# Designing an antibody against a bacterial FeoA-like protein

The target is a bacterial ferrous iron transporter FeoA-like domain-containing protein: MSKLSQLAVGQEAVIASIDATNVAAVRLMEMGMTPGCSVKMIGSAPFGDPLEVEIRGYHLSLRKTEADLVELVS

The starting antibody Fv, numbered sequentially along its heavy (H:) and light (L:) chains: VH: EVQLVESGGGVVQPGGSLRLSCVASGFTSPVDVTNWVRQAPGKGLEWVAFVVNVGNIKYYAESVRGRFTISRDDSKNTVFLQMDSLRPEDTAIYYCAKREPPPPGGSPSVSLGHWGQGTLVTVSS VL: QSALTQPASVSGSPGQSITISCTGTTSDVGYELYVSWYQQHPGKAPKAIIFDASKRPSGISNRFSGSKFGNTASLTISGLQAEDEADYYCAASTDDRPALFGGGTKVTVL

Structure prediction before any mutation:
């Protein structure tokens, strides 16, 4: 399994899990990042932070540390 | 235009129960988060609970966990707050509030752009 | 419980600028980036005026501006007007809840 932070620009994946014991992950789920949801990497800033992803039809800006909480189905 | 209308407030004795409703209209979004925020007389704002339509994810403030239950009826665009074992410190105006869908490049943050008028809950002996 | 600290009151004369601070008591860099501000007139529901620390929702006057430095977010009201007299709340996420409000600041226009 890989993490959302490692998804290449232009690639899509399905969210396998989010570490629900981490309080930051609760905020991501509030934004609709839940298991079974499709996510696409749109881009990243020059230093890899923040990342821009597409989820549920909208774009969301994430820190790398937030994206590290999201496991993908490869 | 988004509108939120709360109802179900009233006067109840300690240990009693009330069920609040929040009816939404004009809101269209694939991710729909509804919050309850309360304000005791003369006091500040206190977040109480939220529910997310996708995945039916619910979260509660520690002060109400185990006593309050948030739920959703998607067919009627309605969110409920079931309040059990009420205490005098639960006396407040209860607002429902919705966040906007994030704009392109938006961050995961607290951003409550839509608020109802509030419904008063009074818990007194 | 963690709290966002705001001054209890701030006052200014019409036309002046005032600044309201909002300081986190427990540092998490991610949380401070997501500060929002709300204005509440007596008897009314709160209204969002700043999100993402510095961005204004549509319809909010450019007299309201937000900034963040370290653990402190600031709301500045320039060209103070009588209708700016209200309570102002900051909000952010914390380690143990998705939303935490500051205690509020009463702004008085002299």

Every structure and outcome here is a computed prediction, with no experiment to confirm it.

## Round 1: H:P108D/L:L33Y

For binding to the target, H:P108D/L:L33Y is predicted to be beneficial. In CDR-H3, H:P108 rests against the target's L28, M31 and L62 (target residues carry no prefix). Aspartate keeps the M31 contact and trades the leucines for a salt bridge with R27, a helix arginine well suited to an acidic partner. In CDR-L1, H-bond-capable tyrosine replaces a leucine at position 33 and turns a glancing contact with R63 into real packing. Either change could explain the gain, and the pair becomes the running best.

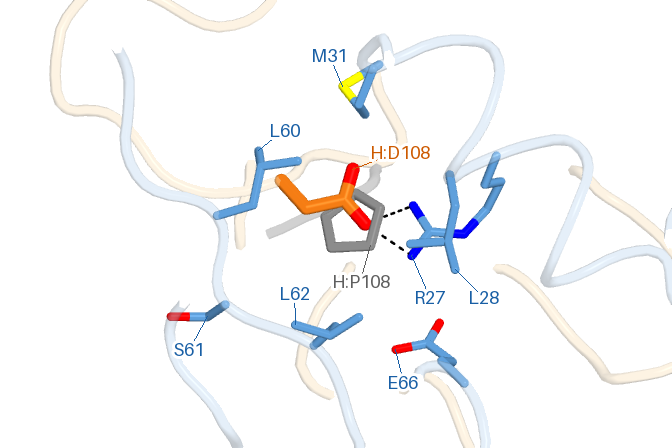
H:P108D near R27, M31 and S61, with the old side chain in gray, the new one in orange and target residues in blue. Here and below, any dashes link polar atoms that lie close in one sampled model; some don't hold up in repeat predictions, and the text doesn't count them.

## Round 2: H:P30D/H:V52L/H:S111P

H:P30D/H:V52L/H:S111P makes predicted binding stronger. In CDR-H1, H:P30 only grazes R56, whereas aspartate forms a salt bridge with it. In CDR-H2, the longer leucine at H:52 moves its hydrophobic contact from V26 to M29. Neither residue at H:111 holds the target steadily, but nearby H:V110 now meets M31, while H:D108 touches S61 and hydrogen-bonds to R27 through its own backbone. The credit cannot be divided, and all three replacements carry forward.

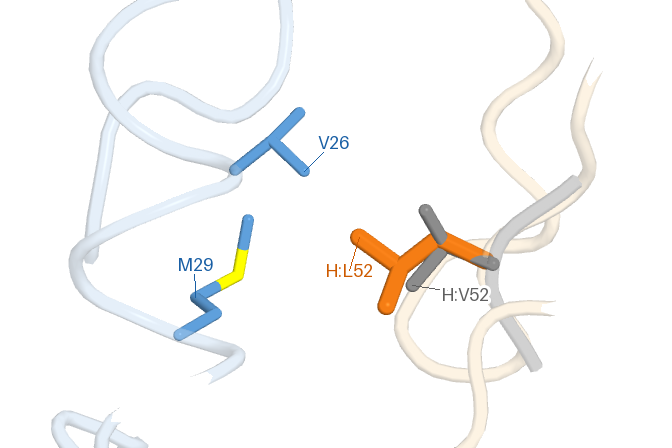
H:V52L with the target's V26 and M29.

## Round 3: H:P102N/L:Y31E/L:D96G

With H:P102N/L:Y31E/L:D96G in place, the binder is predicted to underperform the running best. The ring of H:P102, in CDR-H3, lies against M31 and Y58, and polar asparagine loses both. H:P103 takes over those contacts and L:E32 reaches R63, apparently without making up the difference. L:31 has no steady partner before or after, and L:96 stays at the fringe of V23. Losing the proline is a plausible cause, though it is not tested alone. The replacements are dropped.

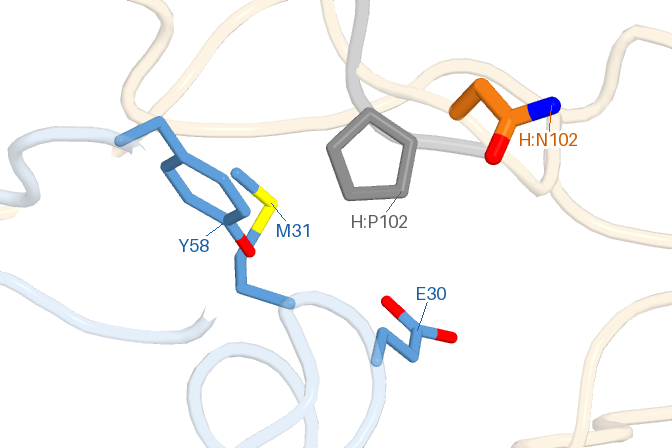
H:P102N beside the target's E30, M31 and Y58.

## Round 4: H:Y59D/L:R97K

Carrying H:Y59D/L:R97K, the modelled complex appears far less stable than the running best. H:Y59, in CDR-H2, hydrogen-bonds to the backbone of A20 and V23 and covers the side chains of V23 and V26. Aspartate is much shorter and brings a charge to this hydrophobic patch. L:R97K is a conservative swap in CDR-L3, at a position that only brushes V23. The variant yields no reliable pose, so suspicion falls on the lost tyrosine by inference alone. Neither change is kept.

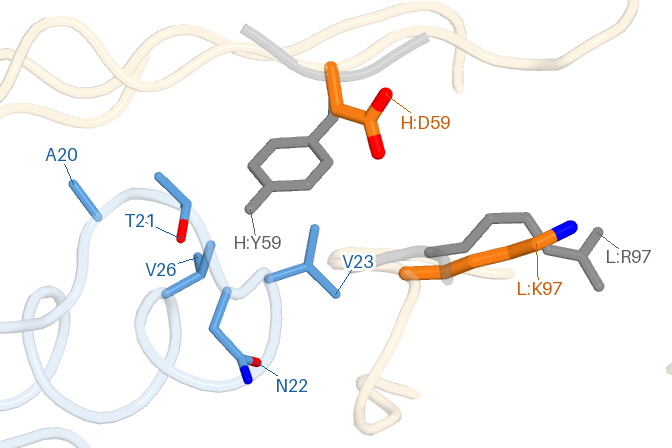
H:Y59D and L:R97K with the target's A20, V23 and V26.

## Round 5: H:F50K

Where H:F50K is made, the binder's predicted affinity climbs. In CDR-H2, H:F50 leans on V26. Lysine preserves that contact and adds a salt bridge with E30, one turn along the same helix. Its hydrocarbon stem and charged tip seem to suit a spot where a hydrophobic residue sits beside an acidic one. This lone replacement earns the credit and joins the running best.

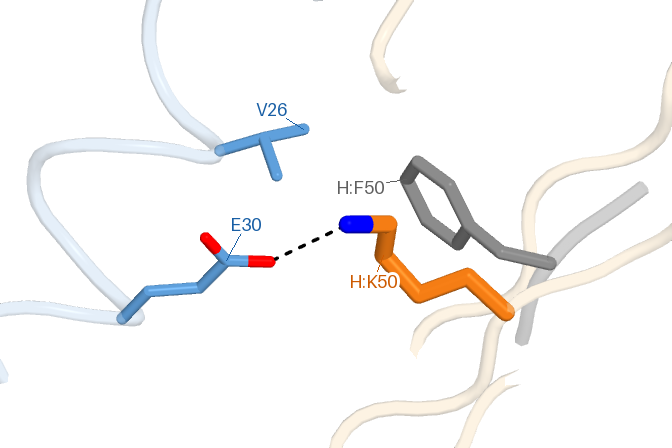
H:F50K with the target's V26 and E30.

## Round 6: H:P102Y/H:V110F/L:Y31I

For binding to the target, H:P102Y/H:V110F/L:Y31I is predicted to be very harmful. Tyrosine at H:102 retains M31 and Y58 and also reaches E30. Phenylalanine at H:110 leaves the valine's partner, M31, for Y58. Isoleucine at L:31 loses the tyrosine's contact with P50, and H:D108 no longer rests against S61. Two new aromatic rings may crowd CDR-H3 around Y58, but the contacts do not settle the cause. The running best stands.

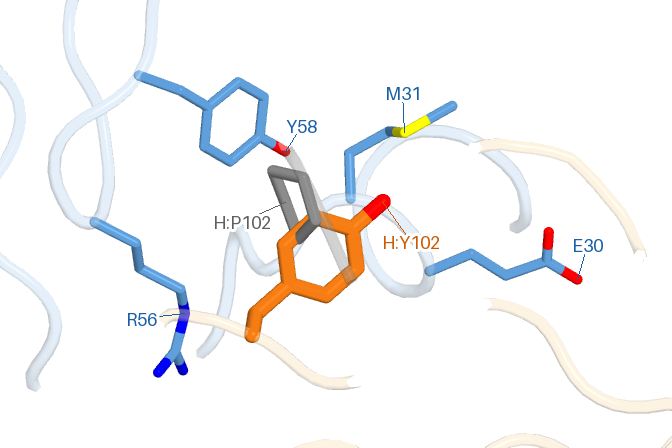
H:P102Y near E30, M31, R56 and Y58, with the old binder laid onto the new pose.

## Round 7: L:A53V/L:R97Y

L:A53V/L:R97Y makes computed binding stronger. L:53, in CDR-L2, has no steady target contact as alanine or valine, and L:97 merely skims V23 as arginine or tyrosine. The contacts therefore do not explain the improvement. An uncharged ring might be a better neighbour for V23, or the replacements might settle the antibody's own loops. Both carry forward.

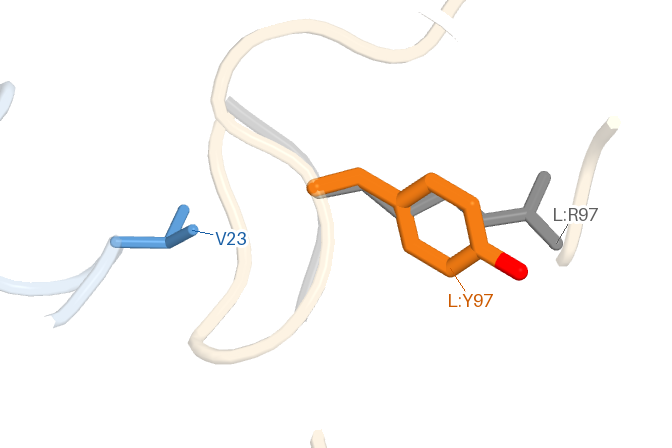
L:R97Y beside the target's V23.

## Round 8: H:D108N/L:D95R/L:D96E

With H:D108N/L:D95R/L:D96E in place, the binder is predicted to roughly match the running best. Asparagine at H:108 loses some packing against S61 but preserves the hydrogen bonds with R27 and the S61 backbone. This suggests that aspartate's shape and hydrogen bonding matter more here than its charge. In CDR-L3, arginine at L:95 gives up a salt bridge with R63 and lingers near V23 and A24, while L:96 remains peripheral. Unless the effects cancel, that bridge is dispensable. Nothing is adopted.

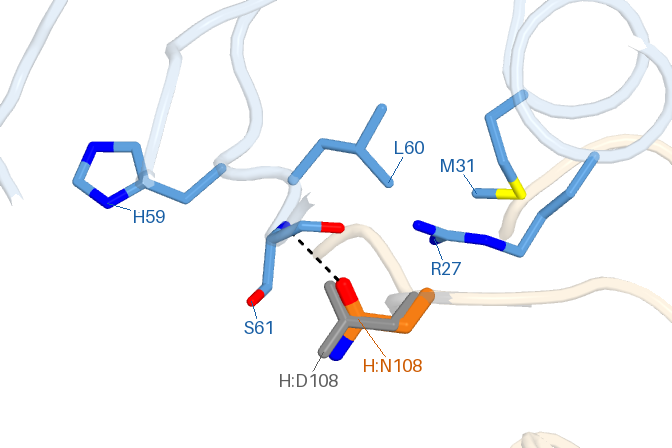
H:D108N with the target's R27, M31 and S61.

## Round 9: H:D108P/H:P111R/L:D95E

Carrying H:D108P/H:P111R/L:D95E, the predicted complex appears much less stable than the running best. Proline returns to H:108 and touches M31 and Y58, but the hydrogen bonds with R27 and S61 disappear. Glutamate at L:95 loses the R63 salt bridge, and H:111 still has no steady partner.

The pose also shifts. H:V31 and H:L52 meet E30 and H:I57 meets V26, while H:K50 leaves V26, H:Y59 loses its bond to A20 and L:Y34 leaves R27. Since round 8 tolerates losing the R63 bridge, the CDR-H3 changes are the likelier cause. The set is discarded.

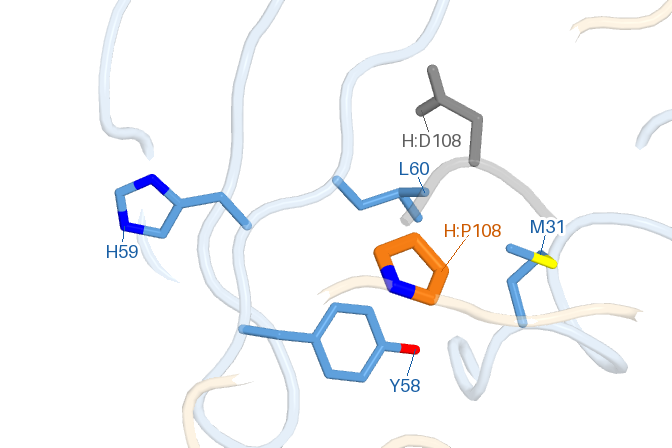
H:D108P near M31, Y58, H59 and L60, with the old binder laid onto the new pose.

## Round 10: L:Y34T

Where L:Y34T is made, predicted affinity is about preserved. In CDR-L1, the small threonine sits against R27 as the tyrosine does, and neighbouring L:Y33 now touches that arginine too. A large ring seems unnecessary at L:34, perhaps because the neighbour can help cover R27. With no clear gain, the running best keeps its tyrosine.

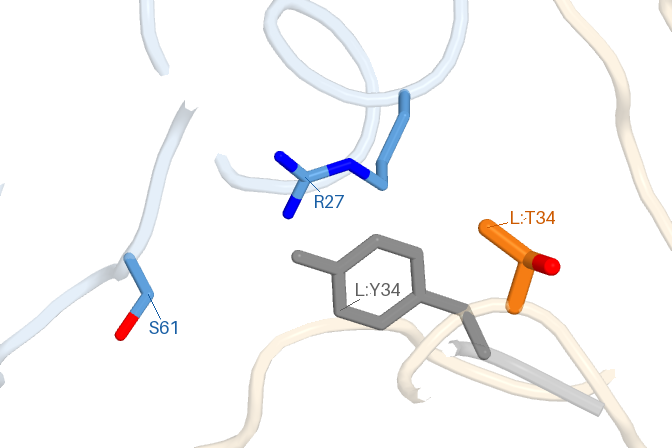
L:Y34T with the target's R27 and S61.

## Round 11: H:I57P/L:E32V

For binding to the target, H:I57P/L:E32V is predicted to be largely inconsequential. In CDR-H2, proline lies against A20 and M29 just as isoleucine does, so either nonpolar side chain appears to serve this patch. L:32, in CDR-L1, makes no lasting contact as glutamate or valine. Neither replacement carries forward.

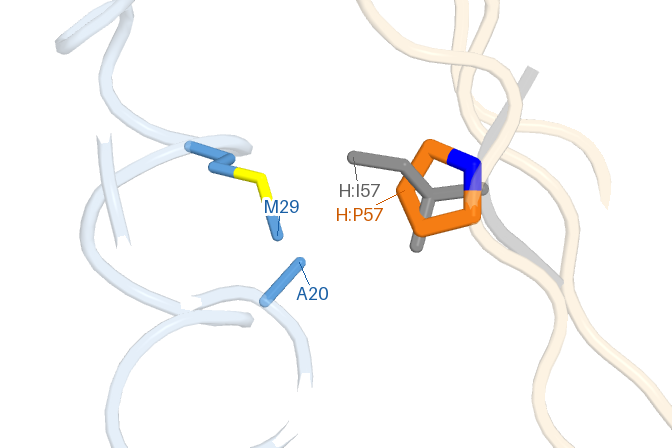
H:I57P with the target's A20 and M29.

## Round 12: H:Y59F/H:P102V

H:Y59F/H:P102V makes predicted binding weaker. Phenylalanine at H:59 contacts V23 and V26 but lacks the hydroxyl that bonds to the A20 backbone. Valine at H:102 keeps M31 and Y58, though it cannot constrain the loop as proline does. H:V31 gains a contact with E30. With the hydrophobic contacts intact, the cost may lie in the missing hydrogen bond, a looser CDR-H3, or both. The pair is dropped.

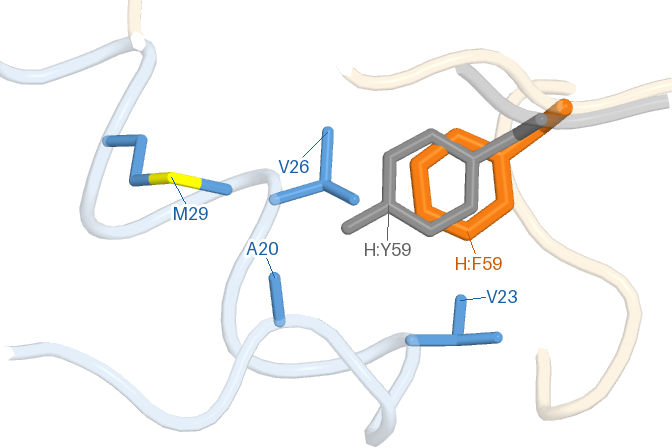
H:Y59F with the target's A20, V23, V26 and M29.

## Round 13: H:Y59V/H:S109D/L:Y31R

With H:Y59V/H:S109D/L:Y31R in place, the binder is predicted to fall far short of the running best. Valine at H:59 loses both the A20 hydrogen bond and the V26 contact. L:Y31 rests against R63 in the running best, so arginine there puts positive charges close together. H:109, in CDR-H3, stays at the edge of M31.

Elsewhere, H:V31 meets E30, H:V54 meets M29, and H:R99 trades its bond to the E30 backbone for a salt bridge with the side chain. The lost tyrosine contacts and the repulsion are both credible causes. None of the replacements is kept.

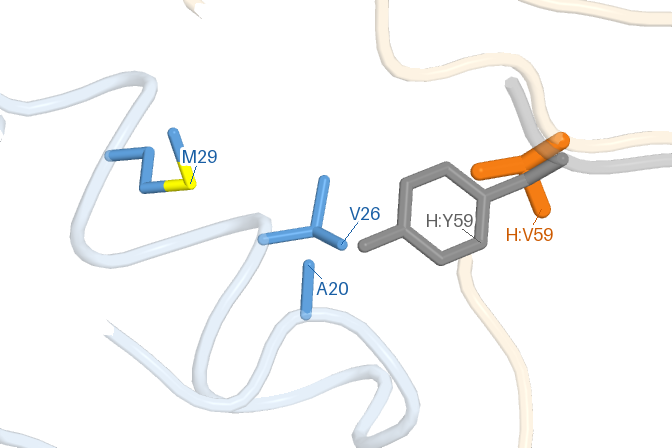
H:Y59V with the target's A20, V26 and M29.

## Round 14: H:D108T

Carrying H:D108T, the modelled complex appears far less stable than the running best. Threonine hydrogen-bonds to R27 and E66 and touches M31 and L60, but it abandons S61. The effects spread: H:K50 leaves V26, H:L52 moves from M29 to V26, H:V54 meets M29, and H:R99 again swaps the E30 backbone for its side chain.

Aspartate and asparagine both reach the backbone of S61, in a target strand, while threonine and proline do not. That bond may hold CDR-H3 in a position that suits the rest of the interface. H:D108 stays.

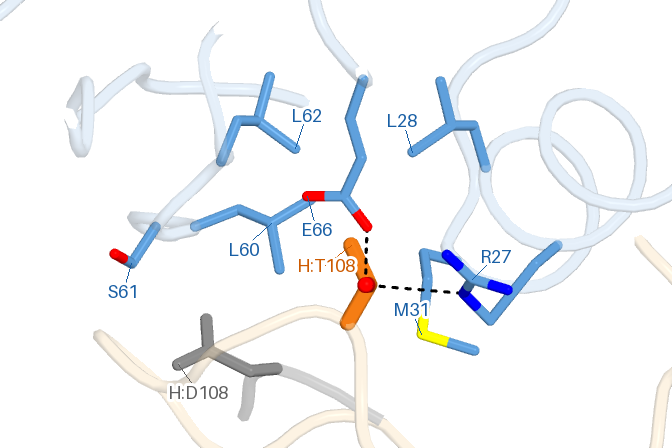
H:D108T with the target's R27, M31, L60, S61 and E66.

## Round 15: H:S107W/L:Y31W

Where H:S107W/L:Y31W is made, predicted affinity drops sharply. In CDR-H3, H:S107 lightly touches M31, H59 and L60, and the much larger tryptophan adds only a graze of Y58. Tryptophan at L:31 loosens the tyrosine's contact with R63. Although H:V31 meets E30 and L:Y34 hydrogen-bonds to E66, neither new ring finds a snug seat. Poorly accommodated bulk may be the problem, and both replacements are dropped.

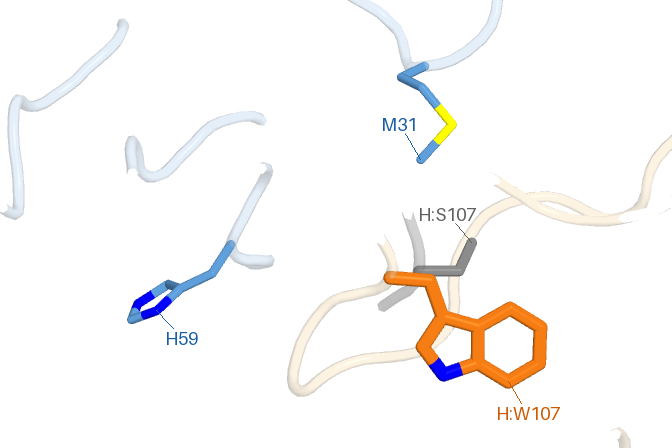
H:S107W beside the target's M31 and H59.

## Round 16: H:V31A

For binding to the target, H:V31A is predicted to be strongly harmful. In CDR-H1, H:V31 makes only light contact with M29, E30, G32, T34 and R56, and alanine keeps all but E30. H:R99 once more exchanges its bond to the E30 backbone for a salt bridge, as in rounds 13 and 14. Such small changes do not fully explain so large a loss, though the valine may help seat the heavy chain at the end of the helix. It is retained.

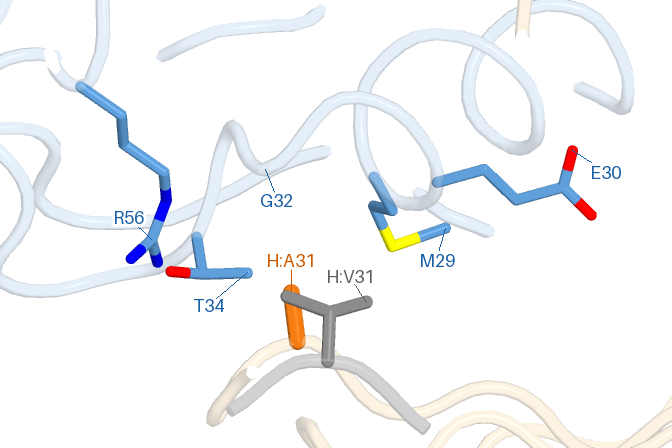
H:V31A with the target's M29, E30, G32, T34 and R56.

## The overall best design

The best design comes from round 7 and carries H:P30D/H:F50K/H:V52L/H:P108D/H:S111P/L:L33Y/L:A53V/L:R97Y. It is predicted to bind far better than the starting antibody, with a confidently modelled interface.

Its sequence: VH: EVQLVESGGGVVQPGGSLRLSCVASGFTSDVDVTNWVRQAPGKGLEWVAKVLNVGNIKYYAESVRGRFTISRDDSKNTVFLQMDSLRPEDTAIYYCAKREPPPPGGSDSVPLGHWGQGTLVTVSS VL: QSALTQPASVSGSPGQSITISCTGTTSDVGYEYYVSWYQQHPGKAPKAIIFDVSKRPSGISNRFSGSKFGNTASLTISGLQAEDEADYYCAASTDDYPALFGGGTKVTVL

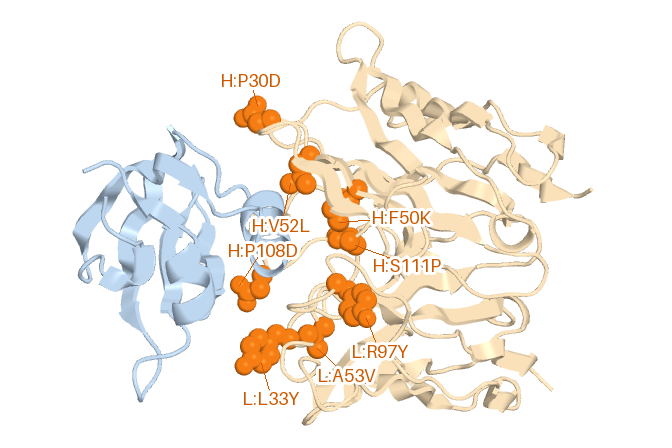
The whole final complex, with the target in pale blue, the binder in pale orange and side chains that differ from the start as orange spheres.

## What this target wants from a binder

The predictions favor a binder that covers the hydrophobic residues of the V23 to M31 helix and pairs with the charges in and around it. The clearest single gain is lysine at H:50, which spans V26 and E30. At H:108, aspartate or apparently asparagine suits R27 and the S61 backbone, while threonine is costly. Valine at H:31 fares much better than alanine.

Evidence from combined replacements favors tyrosine at H:59 for V26 and the A20 backbone, proline at H:102 for M31 and Y58, and tyrosine at L:31 near R63. It also supports aspartate at H:30 opposite R56 and leucine at H:52 against M29. There appears to be more freedom at L:34, H:57 and L:95.

The models argue against adding bulky aromatics to CDR-H3, placing a positive charge at L:31 beside R63, or disturbing the bond from H:R99 to the E30 backbone. Several of the weakest designs gain contacts, even a salt bridge, so the predictions favor preserving the hydrogen bonds to the target's backbone at A20, E30 and S61 over simply touching more of its surface.